# Substitutions in a nanobody against a YceI-like protein

The target is a lipid/polyisoprenoid-binding YceI-like domain-containing protein from Oceanospirillales.

Target sequence: MRFSIRAFIISLAVTFSSLSMADWSLQQPSSIHFLTSKNTHTTEIHHFKKFNASVNASGIAKLTIDLASVDTRIGIRDERMQEHLFETSRFSQASFEAEIPADVFAKVNAGQQTQFELKGKISLHGEQAQAGCQVIISPNKDKTITVTSITPMLIAAEDFKLVAGINKLKEIAGLKSITYTVPLNFSLSFKAD

Starting nanobody (each chain is numbered sequentially as shown): QVQLVESGGGSVQAGGSLRLSCAASGVTSSIFLMGWFRQAPGKQREFVAAIYTANGKAYYADSVKGRFTITRDNAKNTMYLQMDSLKPEDTAVYYCNAVSLASGRDIKNYWGQGTQVTVSS

Structure prediction before any mutation:
């Protein structure tokens, strides 16, 4: 009888001692969308189906996106983006990392909706660049937090060596143009871990 | 099961100084953020200052920046707010706040009972 009780306690204690710092983890509904334009005037909205985000107790936020989860609602286009644009066999993820100011964190934990400029670093296609946007963080009655972009985050293909891949997709599809600057918006729901 | 006790409030004349203390007791090992809020009569509670326990990084409301300094003694689980160049607008009840990750998964907010600061002209 001592064996089962002690094994359970030891397993649980080890797990939670490494997570004594606070974390928030992503929950549904959450979305990340981006816009592309083709032939100058045709704008489409696409999304990623698989991504994760967390904030640790030092206020470091990290978002990771599974690039193979891109969904343009056209399966062959999704496959071509994975192969020729993102090169997902070499670069499976995009990431964004930012520091959350303590005043933002304290206000949100005290139940106050807060707007601030989120600034951080994107890692995409083996390259890194600074990016930011205005966000609203809203604490909810159920103890969850929603983070919503108010202004889009702008992703420039040339910052990530993606221009050649865009040009390849343009040629394959017989298009006159595809935009090199991509607006990205998100609404992310978090719960405490 | 964290308890916060503020002290150091009182009355001073404009331009004076006060030092607030917030002693944390109970299960304090999971506190990762501490701060001060204040509430003047008829107003909503507003943010004053906060500090991360892990790296000591501090943040201030614009209205107090340059006049107030938040510090923490990790060994005593005590946070301080040094308030210099006090103005009548700083008159409020000051509340200590702590945020912890209790029981491995729950984020808990703890509040002190408040300490009165009165700044007369």
């Amino acid at each position: 009888m001592r064996f089962s009780i002690r094994a359970f306690i030891i397993s649980l204690a080890v797990t939670f001692s490494s997570l004594s710092m606070a974390d928030w983890s992503l929950q549904q509904p959450s979305s990340i969308h981006f816009l592309t334009s083709k032939n100058t005037h045709t704008t489409e909205i696409h999304h990623f189906k698989k991504f994760n985000a967390s904030v640790n107790a030092s206020g470091i936020a990290k978002l990771t996106i599974d690039l193979a989860s891109v969904d343009t609602r056209i399966g062959i286009r999704d496959e071509r983006m994975q192969e020729h644009l993102f090169e997902t066999s070499r670069f499976s993820q995009a990431s964004f990392e930012a520091e959350i100011p303590a005043d933002v964190f304290a206000k949100v934990n005290a139940g106050q909706q807060t707007q601030f400029e989120l600034k951080g670093k994107i890692s995409l296609h083996g390259e890194q660049a600074q990016a930011g946007c205005q966000v609203i963080i809203s604490p909810n009655k159920d103890k969850t937090i929603t983070v919503t972009s108010i202004t889009p985050m702008l992703i420039a293909a040339e910052d990530f060596k993606l221009v050649a891949g865009i040009n390849k997709l343009k040629e394959i599809a017989g298009l006159k143009s595809i935009t090199y600057t991509v607006p990205l918006n998100f609404s992310l729901s978090f719960k405490a871990d | 099961q964290v308890q916060l006790v503020e002290s150091g409030g009182g009355s001073v004349q404009a331009g004076g100084s006060l030092r607030l203390s917030c002693a944390a007791s109970g299960v304090t090992s999971s506190i990762f953020l501490m701060g001060w809020f204040r509430q003047a009569p008829g107003k909503q509670r507003e943010f004053v200052a906060a500090i991360y326990t892990a790296n000591g990084k501090a943040y201030y409301a614009d209205s107090v920046k340059g006049r107030f300094t938040i510090t923490r003694d990790n060994a005593k689980n005590t946070m301080y707010l040094q308030m210099d160049s006090l103005k009548p607008e700083d008159t409020a009840v000051y509340y200590c706040n702590a945020v912890s990750l209790a029981s491995g998964r729950d984020i808990k907010n703890y509040w002190g009972q408040g300490t009165q600061v009165t700044v007369s002209s």

All structures and binding effects here are computed, and would take experiments to confirm.

## Trial 1

Q: Compare the Phe32Tyr variant with the starting nanobody: which is predicted to bind the target more tightly?

A: The variant, which becomes the current lead. In CDR1, Phe32 lay against the target's Ala22, Trp24, Ala57 and Phe105. Of these, tyrosine keeps only Ala57, but it adds a hydrogen bond to target Asn109. The hydroxyl probably gives the ring a polar anchor worth more than the lost packing.

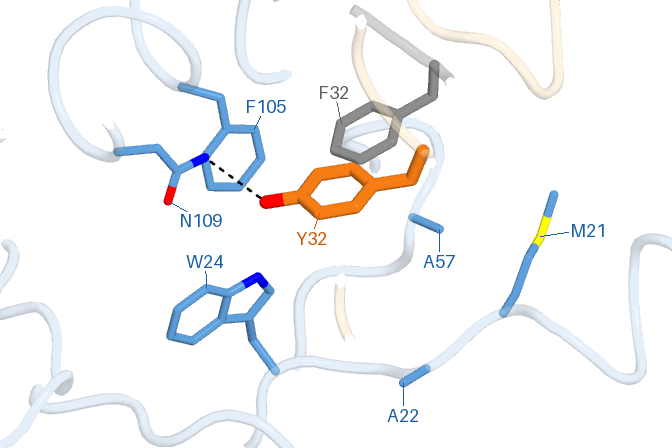
Phe32Tyr near target Trp24, Ala57, Phe105 and Asn109, with the old side chain gray, the new one orange and target residues blue. The close-ups each come from a single predicted structure, whose polar contacts are dashed; the text counts only contacts that most of the models share.

## Trial 2

Q: Is Tyr32His/Leu101Ile expected to bind worse than the current lead?

A: Yes, worse, so it is set aside. Tyr32 hydrogen-bonded to target Asn109, while Leu101 in CDR3 rested on target Ala22, Trp24 and Ala192. The variant cannot be placed reliably, leaving its contacts unknown. Histidine's shorter reach or isoleucine's different branching could be responsible.

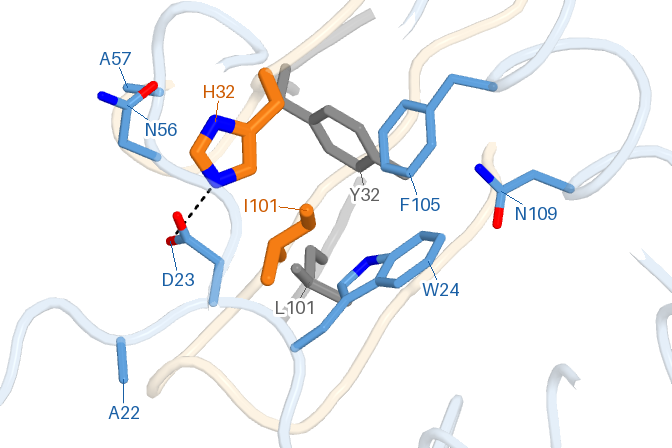
Tyr32His/Leu101Ile with target Ala22, Trp24, Ala57 and Asn109.

## Trial 3

Q: Is predicted binding diminished in the Lys57Arg/Tyr59Gly variant?

A: No, it is greatly enhanced, and both CDR2 substitutions enter the current lead. Lys57 formed a salt bridge with target Glu99. Arginine still lies against Glu99, but hydrogen-bonds to the backbone of target Ser58 and Ile100, a role suited to its broad guanidinium group.

Tyr59 hydrogen-bonded to target Glu99 and covered target Pro101, Ala102 and Asp103, whereas glycine only grazes the last two. Removing the ring may let CDR2 settle more comfortably, though the credit cannot be divided between the substitutions.

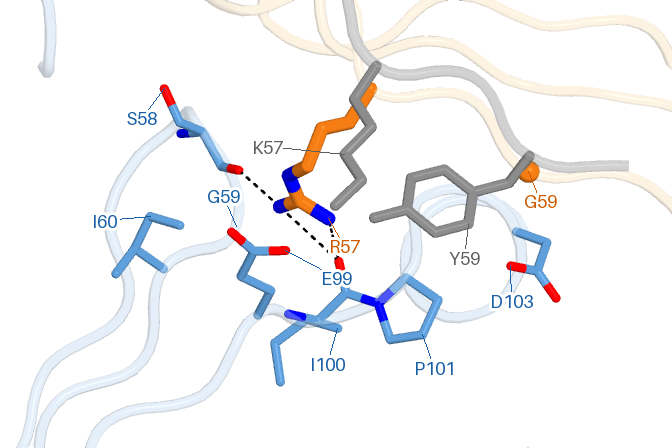
Lys57Arg/Tyr59Gly with target Ser58, Glu99, Ile100, Pro101 and Asp103.

## Trial 4

Q: Which should bind more tightly in the prediction, Thr53Val/Ala102Leu or the current lead?

A: The variant, and both substitutions are carried forward. Position 53 in CDR2 makes no lasting contact with either side chain. In CDR3, alanine made none either, while Leu102 brushes target Leu19, Ser20 and Ala22.

Nearby, the nanobody's Leu101 gains a backbone hydrogen bond with target Ala22, and its Ile107 reaches target Asn109 and Lys143, although its Arg105 leaves target Asp193. The pair may help by seating CDR3 better.

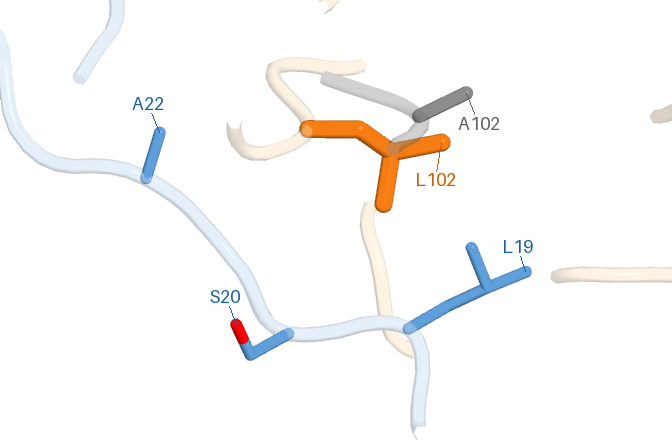
Ala102Leu beside target Leu19, Ser20 and Ala22.

## Trial 5

Q: Does the model expect Ser29Asp/Leu102Trp to bind worse?

A: No, about equally, and the current lead stays. Position 29 in CDR1 only skims target Met21, as serine or aspartate. Trp102 packs against target Leu19 and Ser20, which leucine merely brushed. This loop seems to accommodate a large ring, but the pair shows no net benefit.

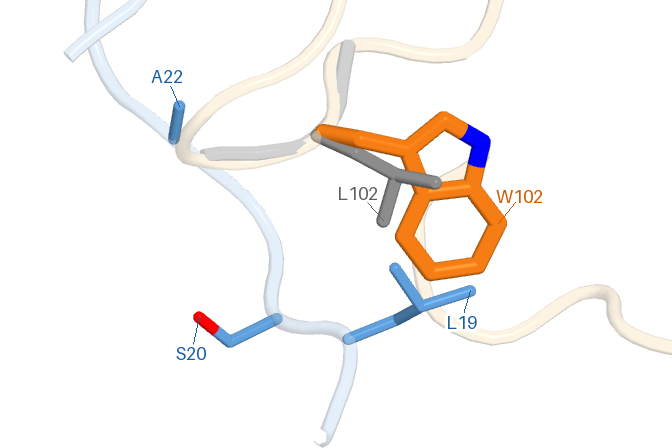
Leu102Trp beside target Leu19, Ser20 and Ala22.

## Trial 6

Q: Does Val27Phe/Leu101Val diminish computed binding?

A: Yes, so neither is kept. Position 27 in CDR1 has no stable contact before or after. Val101 loses leucine's packing on target Ala22, Trp24 and Ala192, along with the backbone hydrogen bond to Ala22. The nanobody's Tyr32 also loses its bond to target Asn109. Valine is probably too short for this hydrophobic patch, though it is not tested alone.

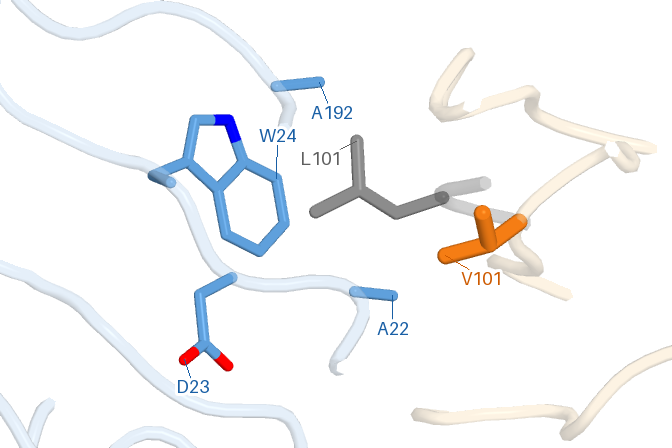
Leu101Val with target Ala22, Asp23, Trp24 and Ala192.

## Trial 7

Q: Between Arg57Ile/Leu101Asn and the current lead, which is the tighter predicted binder?

A: The current lead, by a wide margin. Arg57 hydrogen-bonded to the backbone of target Ser58, Gly59 and Ile100. Isoleucine has no side-chain donor and only grazes target Ala102. Asn101, near leucine in size but polar, leaves target Trp24 and Ala192 and makes just glancing contact with target Ala22, Asp23 and Asp193. Both sites lose their hold, so either could account for much of the drop.

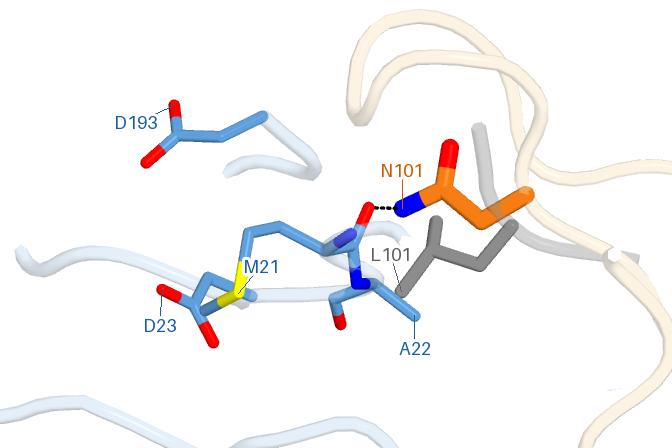
Leu101Asn near target Ala22, Asp23 and Asp193, with the old binder laid onto the new pose.

## Trial 8

Q: Is the Gly59Asn variant predicted to bind worse?

A: Yes, worse, and glycine stays. Asparagine makes more contact locally, packing on target Pro101, Ala102 and Asp103 and hydrogen-bonding to the Ala102 backbone. Yet in CDR3, Leu101 loses its backbone bond to target Ala22, and Ile107 leaves target Asn109. Filling this space may shift the nanobody enough to loosen another loop.

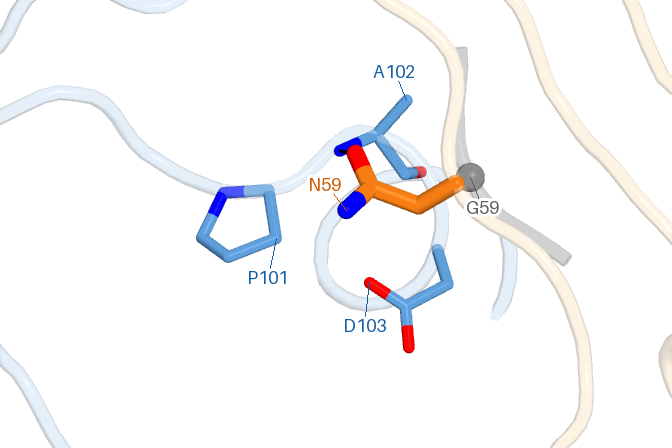
Gly59Asn beside target Pro101, Ala102 and Asp103.

## Trial 9

Q: Is modelled binding weakened by Leu101Trp?

A: Yes, and the current lead is unchanged. Tryptophan touches target Ala22 and Asp193, but gives up leucine's packing on target Trp24 and Ala192 and the backbone bond to Ala22. As a lone substitution, it suggests that hydrophobicity is not enough here: the side chain also needs the right size and shape.

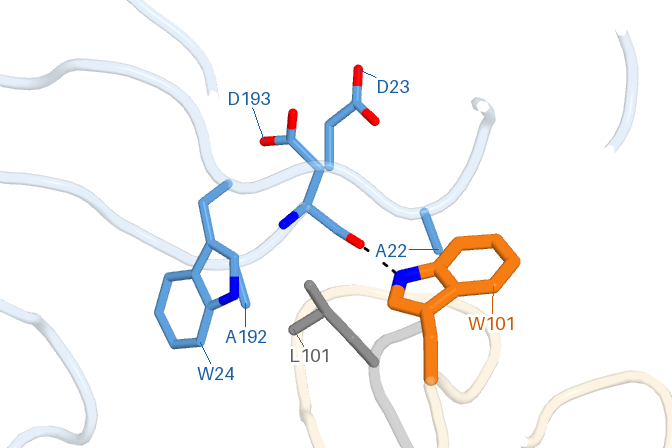
Leu101Trp with target Ala22, Trp24, Ala192 and Asp193.

## Trial 10

Q: Set Ser30Met/Arg57Glu beside the current lead: which is expected to bind more tightly?

A: The current lead, by far. In CDR1, Ser30 only brushed target Met21, and methionine finds no lasting contact. Glu57 loses arginine's hydrogen bonds to the target backbone and its contact with target Glu99, just grazing target Ala102. A carboxylate cannot donate to backbone carbonyls and should be repelled by Glu99, making it the likelier cause. A new salt bridge from the nanobody's Asp106 to target Lys143 does not compensate.

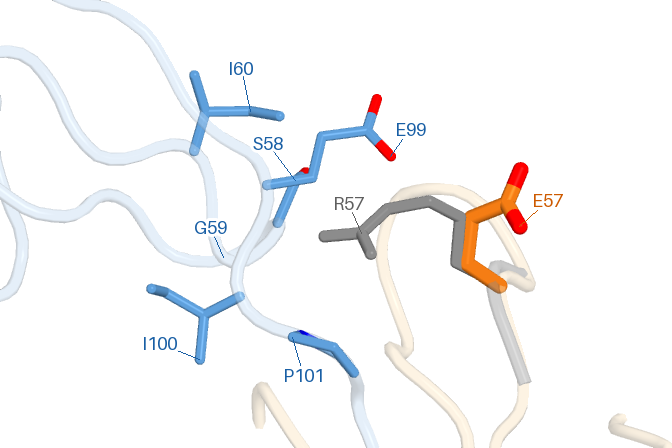
Arg57Glu with target Ser58, Gly59, Glu99 and Ile100.

## Trial 11

Q: Will Ala50Arg/Gly59Phe bind worse, according to the prediction?

A: Yes, far worse, and it is dropped. In CDR2, Ala50 sat against target Ala102, while Gly59 lightly touched target Ala102 and Asp103. No dependable binding arrangement emerges for the variant. Two bulky side chains plausibly crowd the start of the target's helix, but there are no contacts to confirm this.

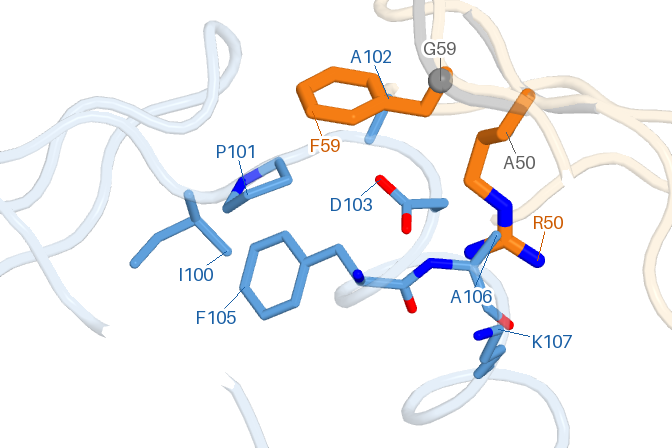
Ala50Arg/Gly59Phe near target Pro101, Ala102 and Asp103, with the variant laid onto the earlier design's pose.

## Trial 12

Q: Is predicted binding reduced in Tyr52Ala/Leu102Ile?

A: Yes, sharply, so neither is retained. Tyr52 in CDR2 packed on target Ser58, Gly59, Ala102 and Phe105 and hydrogen-bonded to the backbone of target Ile100. Alanine keeps none of this, and Ile102 loses leucine's light contacts. The nanobody's Leu33 and Ala50 also leave target Ala102. Losing the tyrosine probably matters more, given how much it contacted, but it is not isolated.

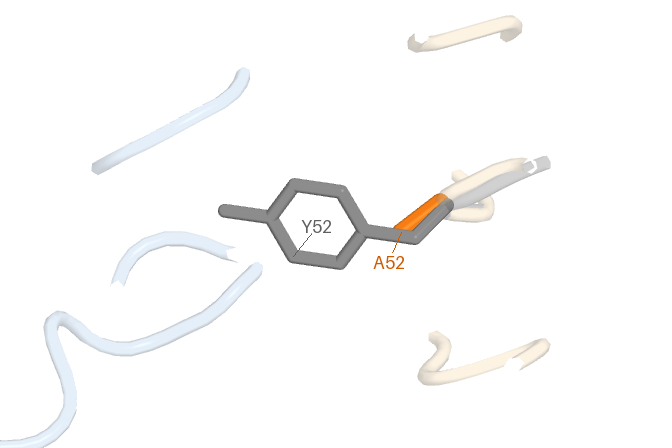
Tyr52Ala, with the old binder laid onto the new pose and no target residue close enough to draw.

## Trial 13

Q: Which is computed to hold the target more tightly, Leu33Tyr or the current lead?

A: The current lead, by a large margin. Leu33 in CDR1 rested on the target helix at Ala102, Phe105 and Ala106. Tyrosine trades target Ala102 for Asn109 and hydrogen-bonds to both Asn109 and the Phe105 backbone. Meanwhile, the nanobody's Leu101 loses its backbone bond to target Ala22. The larger ring may disturb the fit against the helix, though the contacts do not fully explain so large a loss.

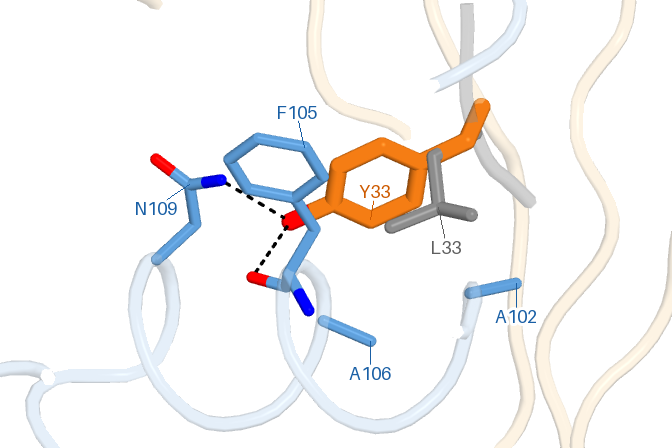
Leu33Tyr against target Ala102, Phe105, Ala106 and Asn109.

## Trial 14

Q: Is Ile51Tyr expected to make binding worse?

A: No, it stays about the same, and the current lead stands. Either residue at this CDR2 position only grazes target Ala102, though the neighboring Ala50 loses its packing there. The side chain probably contributes little to the interface.

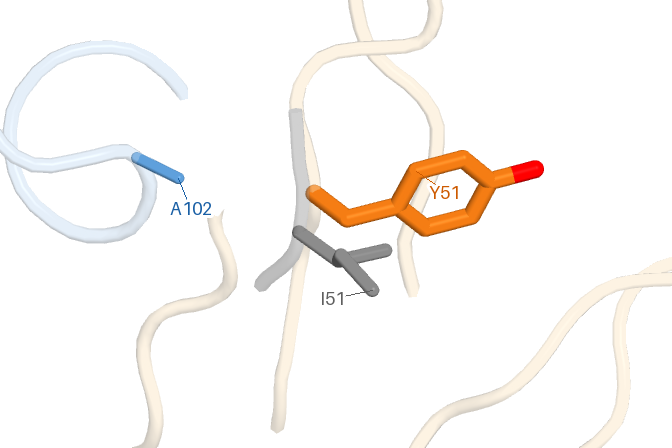
Ile51Tyr near target Ala102.

## Trial 15

Q: Does modelled binding fall with Tyr52Phe/Gly59Tyr?

A: Yes, steeply, and the pair is discarded. Phenylalanine lacks the hydroxyl with which Tyr52 presumably bonded to the backbone of target Ile100, and Tyr59 restores bulk beside target Ala102 and Asp103. The variant's position on the target is too uncertain to read contacts from. Earlier designs did settle onto the target with Tyr59, so that ring alone may not explain the result.

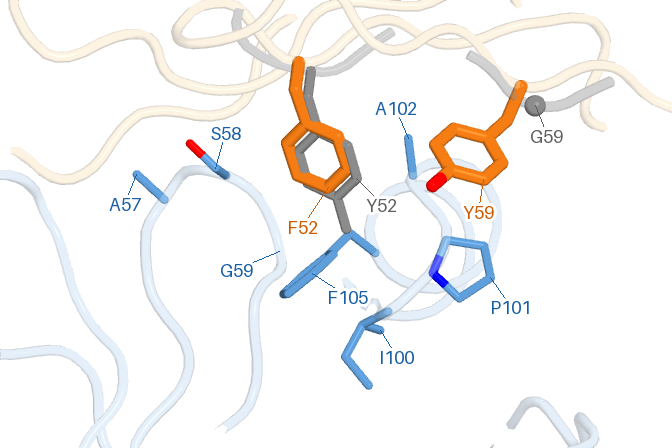
Tyr52Phe/Gly59Tyr with target Ser58, Ile100, Ala102 and Phe105.

## Trial 16

Q: Compare Tyr52Arg/Gly59Tyr with the current lead: which is predicted to bind more tightly?

A: The current lead, by far, so it stays. Arginine replaces the ring that lay between the target's Ser58 and Phe105 with a flexible, charged chain, and tyrosine again fills the space at nanobody position 59. No trustworthy placement results. Arginine may be a poor match for this partly hydrophobic surface, but the two effects cannot be separated.

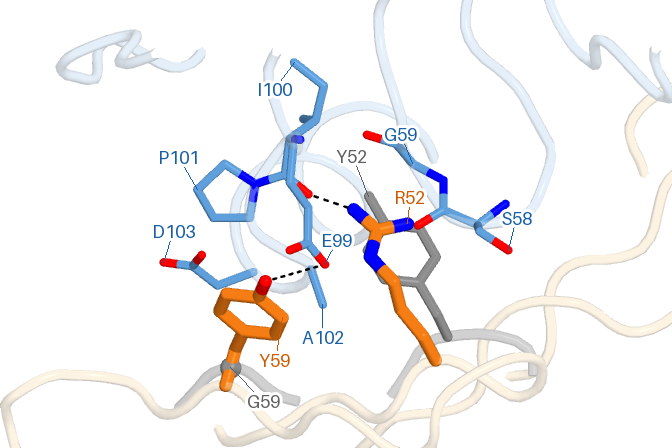
Tyr52Arg/Gly59Tyr with target Ser58, Ile100, Ala102 and Asp103.

## What this target wants from a binder

The best design overall comes from trial 4 and carries Phe32Tyr/Thr53Val/Lys57Arg/Tyr59Gly/Ala102Leu. It is predicted to bind far better than the starting nanobody, with a confidently modelled interface.

Final sequence: QVQLVESGGGSVQAGGSLRLSCAASGVTSSIYLMGWFRQAPGKQREFVAAIYVANGRAGYADSVKGRFTITRDNAKNTMYLQMDSLKPEDTAVYYCNAVSLLSGRDIKNYWGQGTQVTVSS

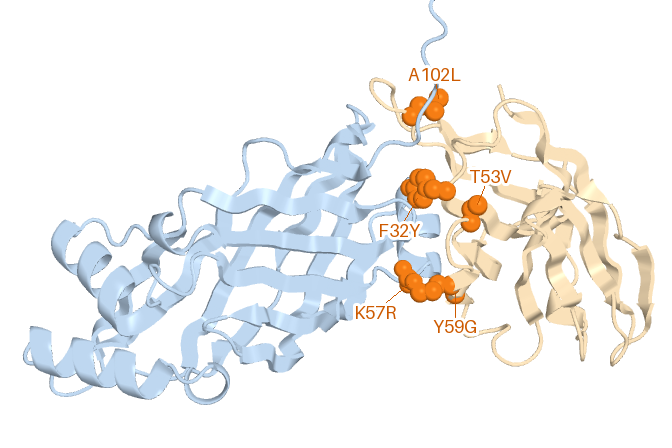
The whole final complex, with the target pale blue, the binder pale orange and side chains that differ from the start as orange spheres.

In CDR2, the predictions favor Tyr52 and Arg57, which pair packing with hydrogen bonds to the target backbone around Ser58 and Ile100. The evidence for both comes from paired substitutions. They also favor compact residues facing the target's helix: the nanobody's Leu33, Gly59 and probably Ala50. Framework Phe37 and Phe47 cover more of that helix but were never varied.

In CDR1, Tyr32 is preferred, apparently for its hydrogen bond to target Asn109. In CDR3, leucine best suits position 101, meeting target Ala22, Trp24 and Ala192. Nanobody positions 29, 51 and 102 appear more tolerant.

The predictions argue against nonpolar or acidic residues at nanobody position 57, replacing Tyr52 or Leu101, and adding bulk at 33 or 59. Extra local hydrogen bonds are no guarantee: Leu33Tyr and Gly59Asn each gain them, yet each loses CDR3 contacts and is predicted to bind less well.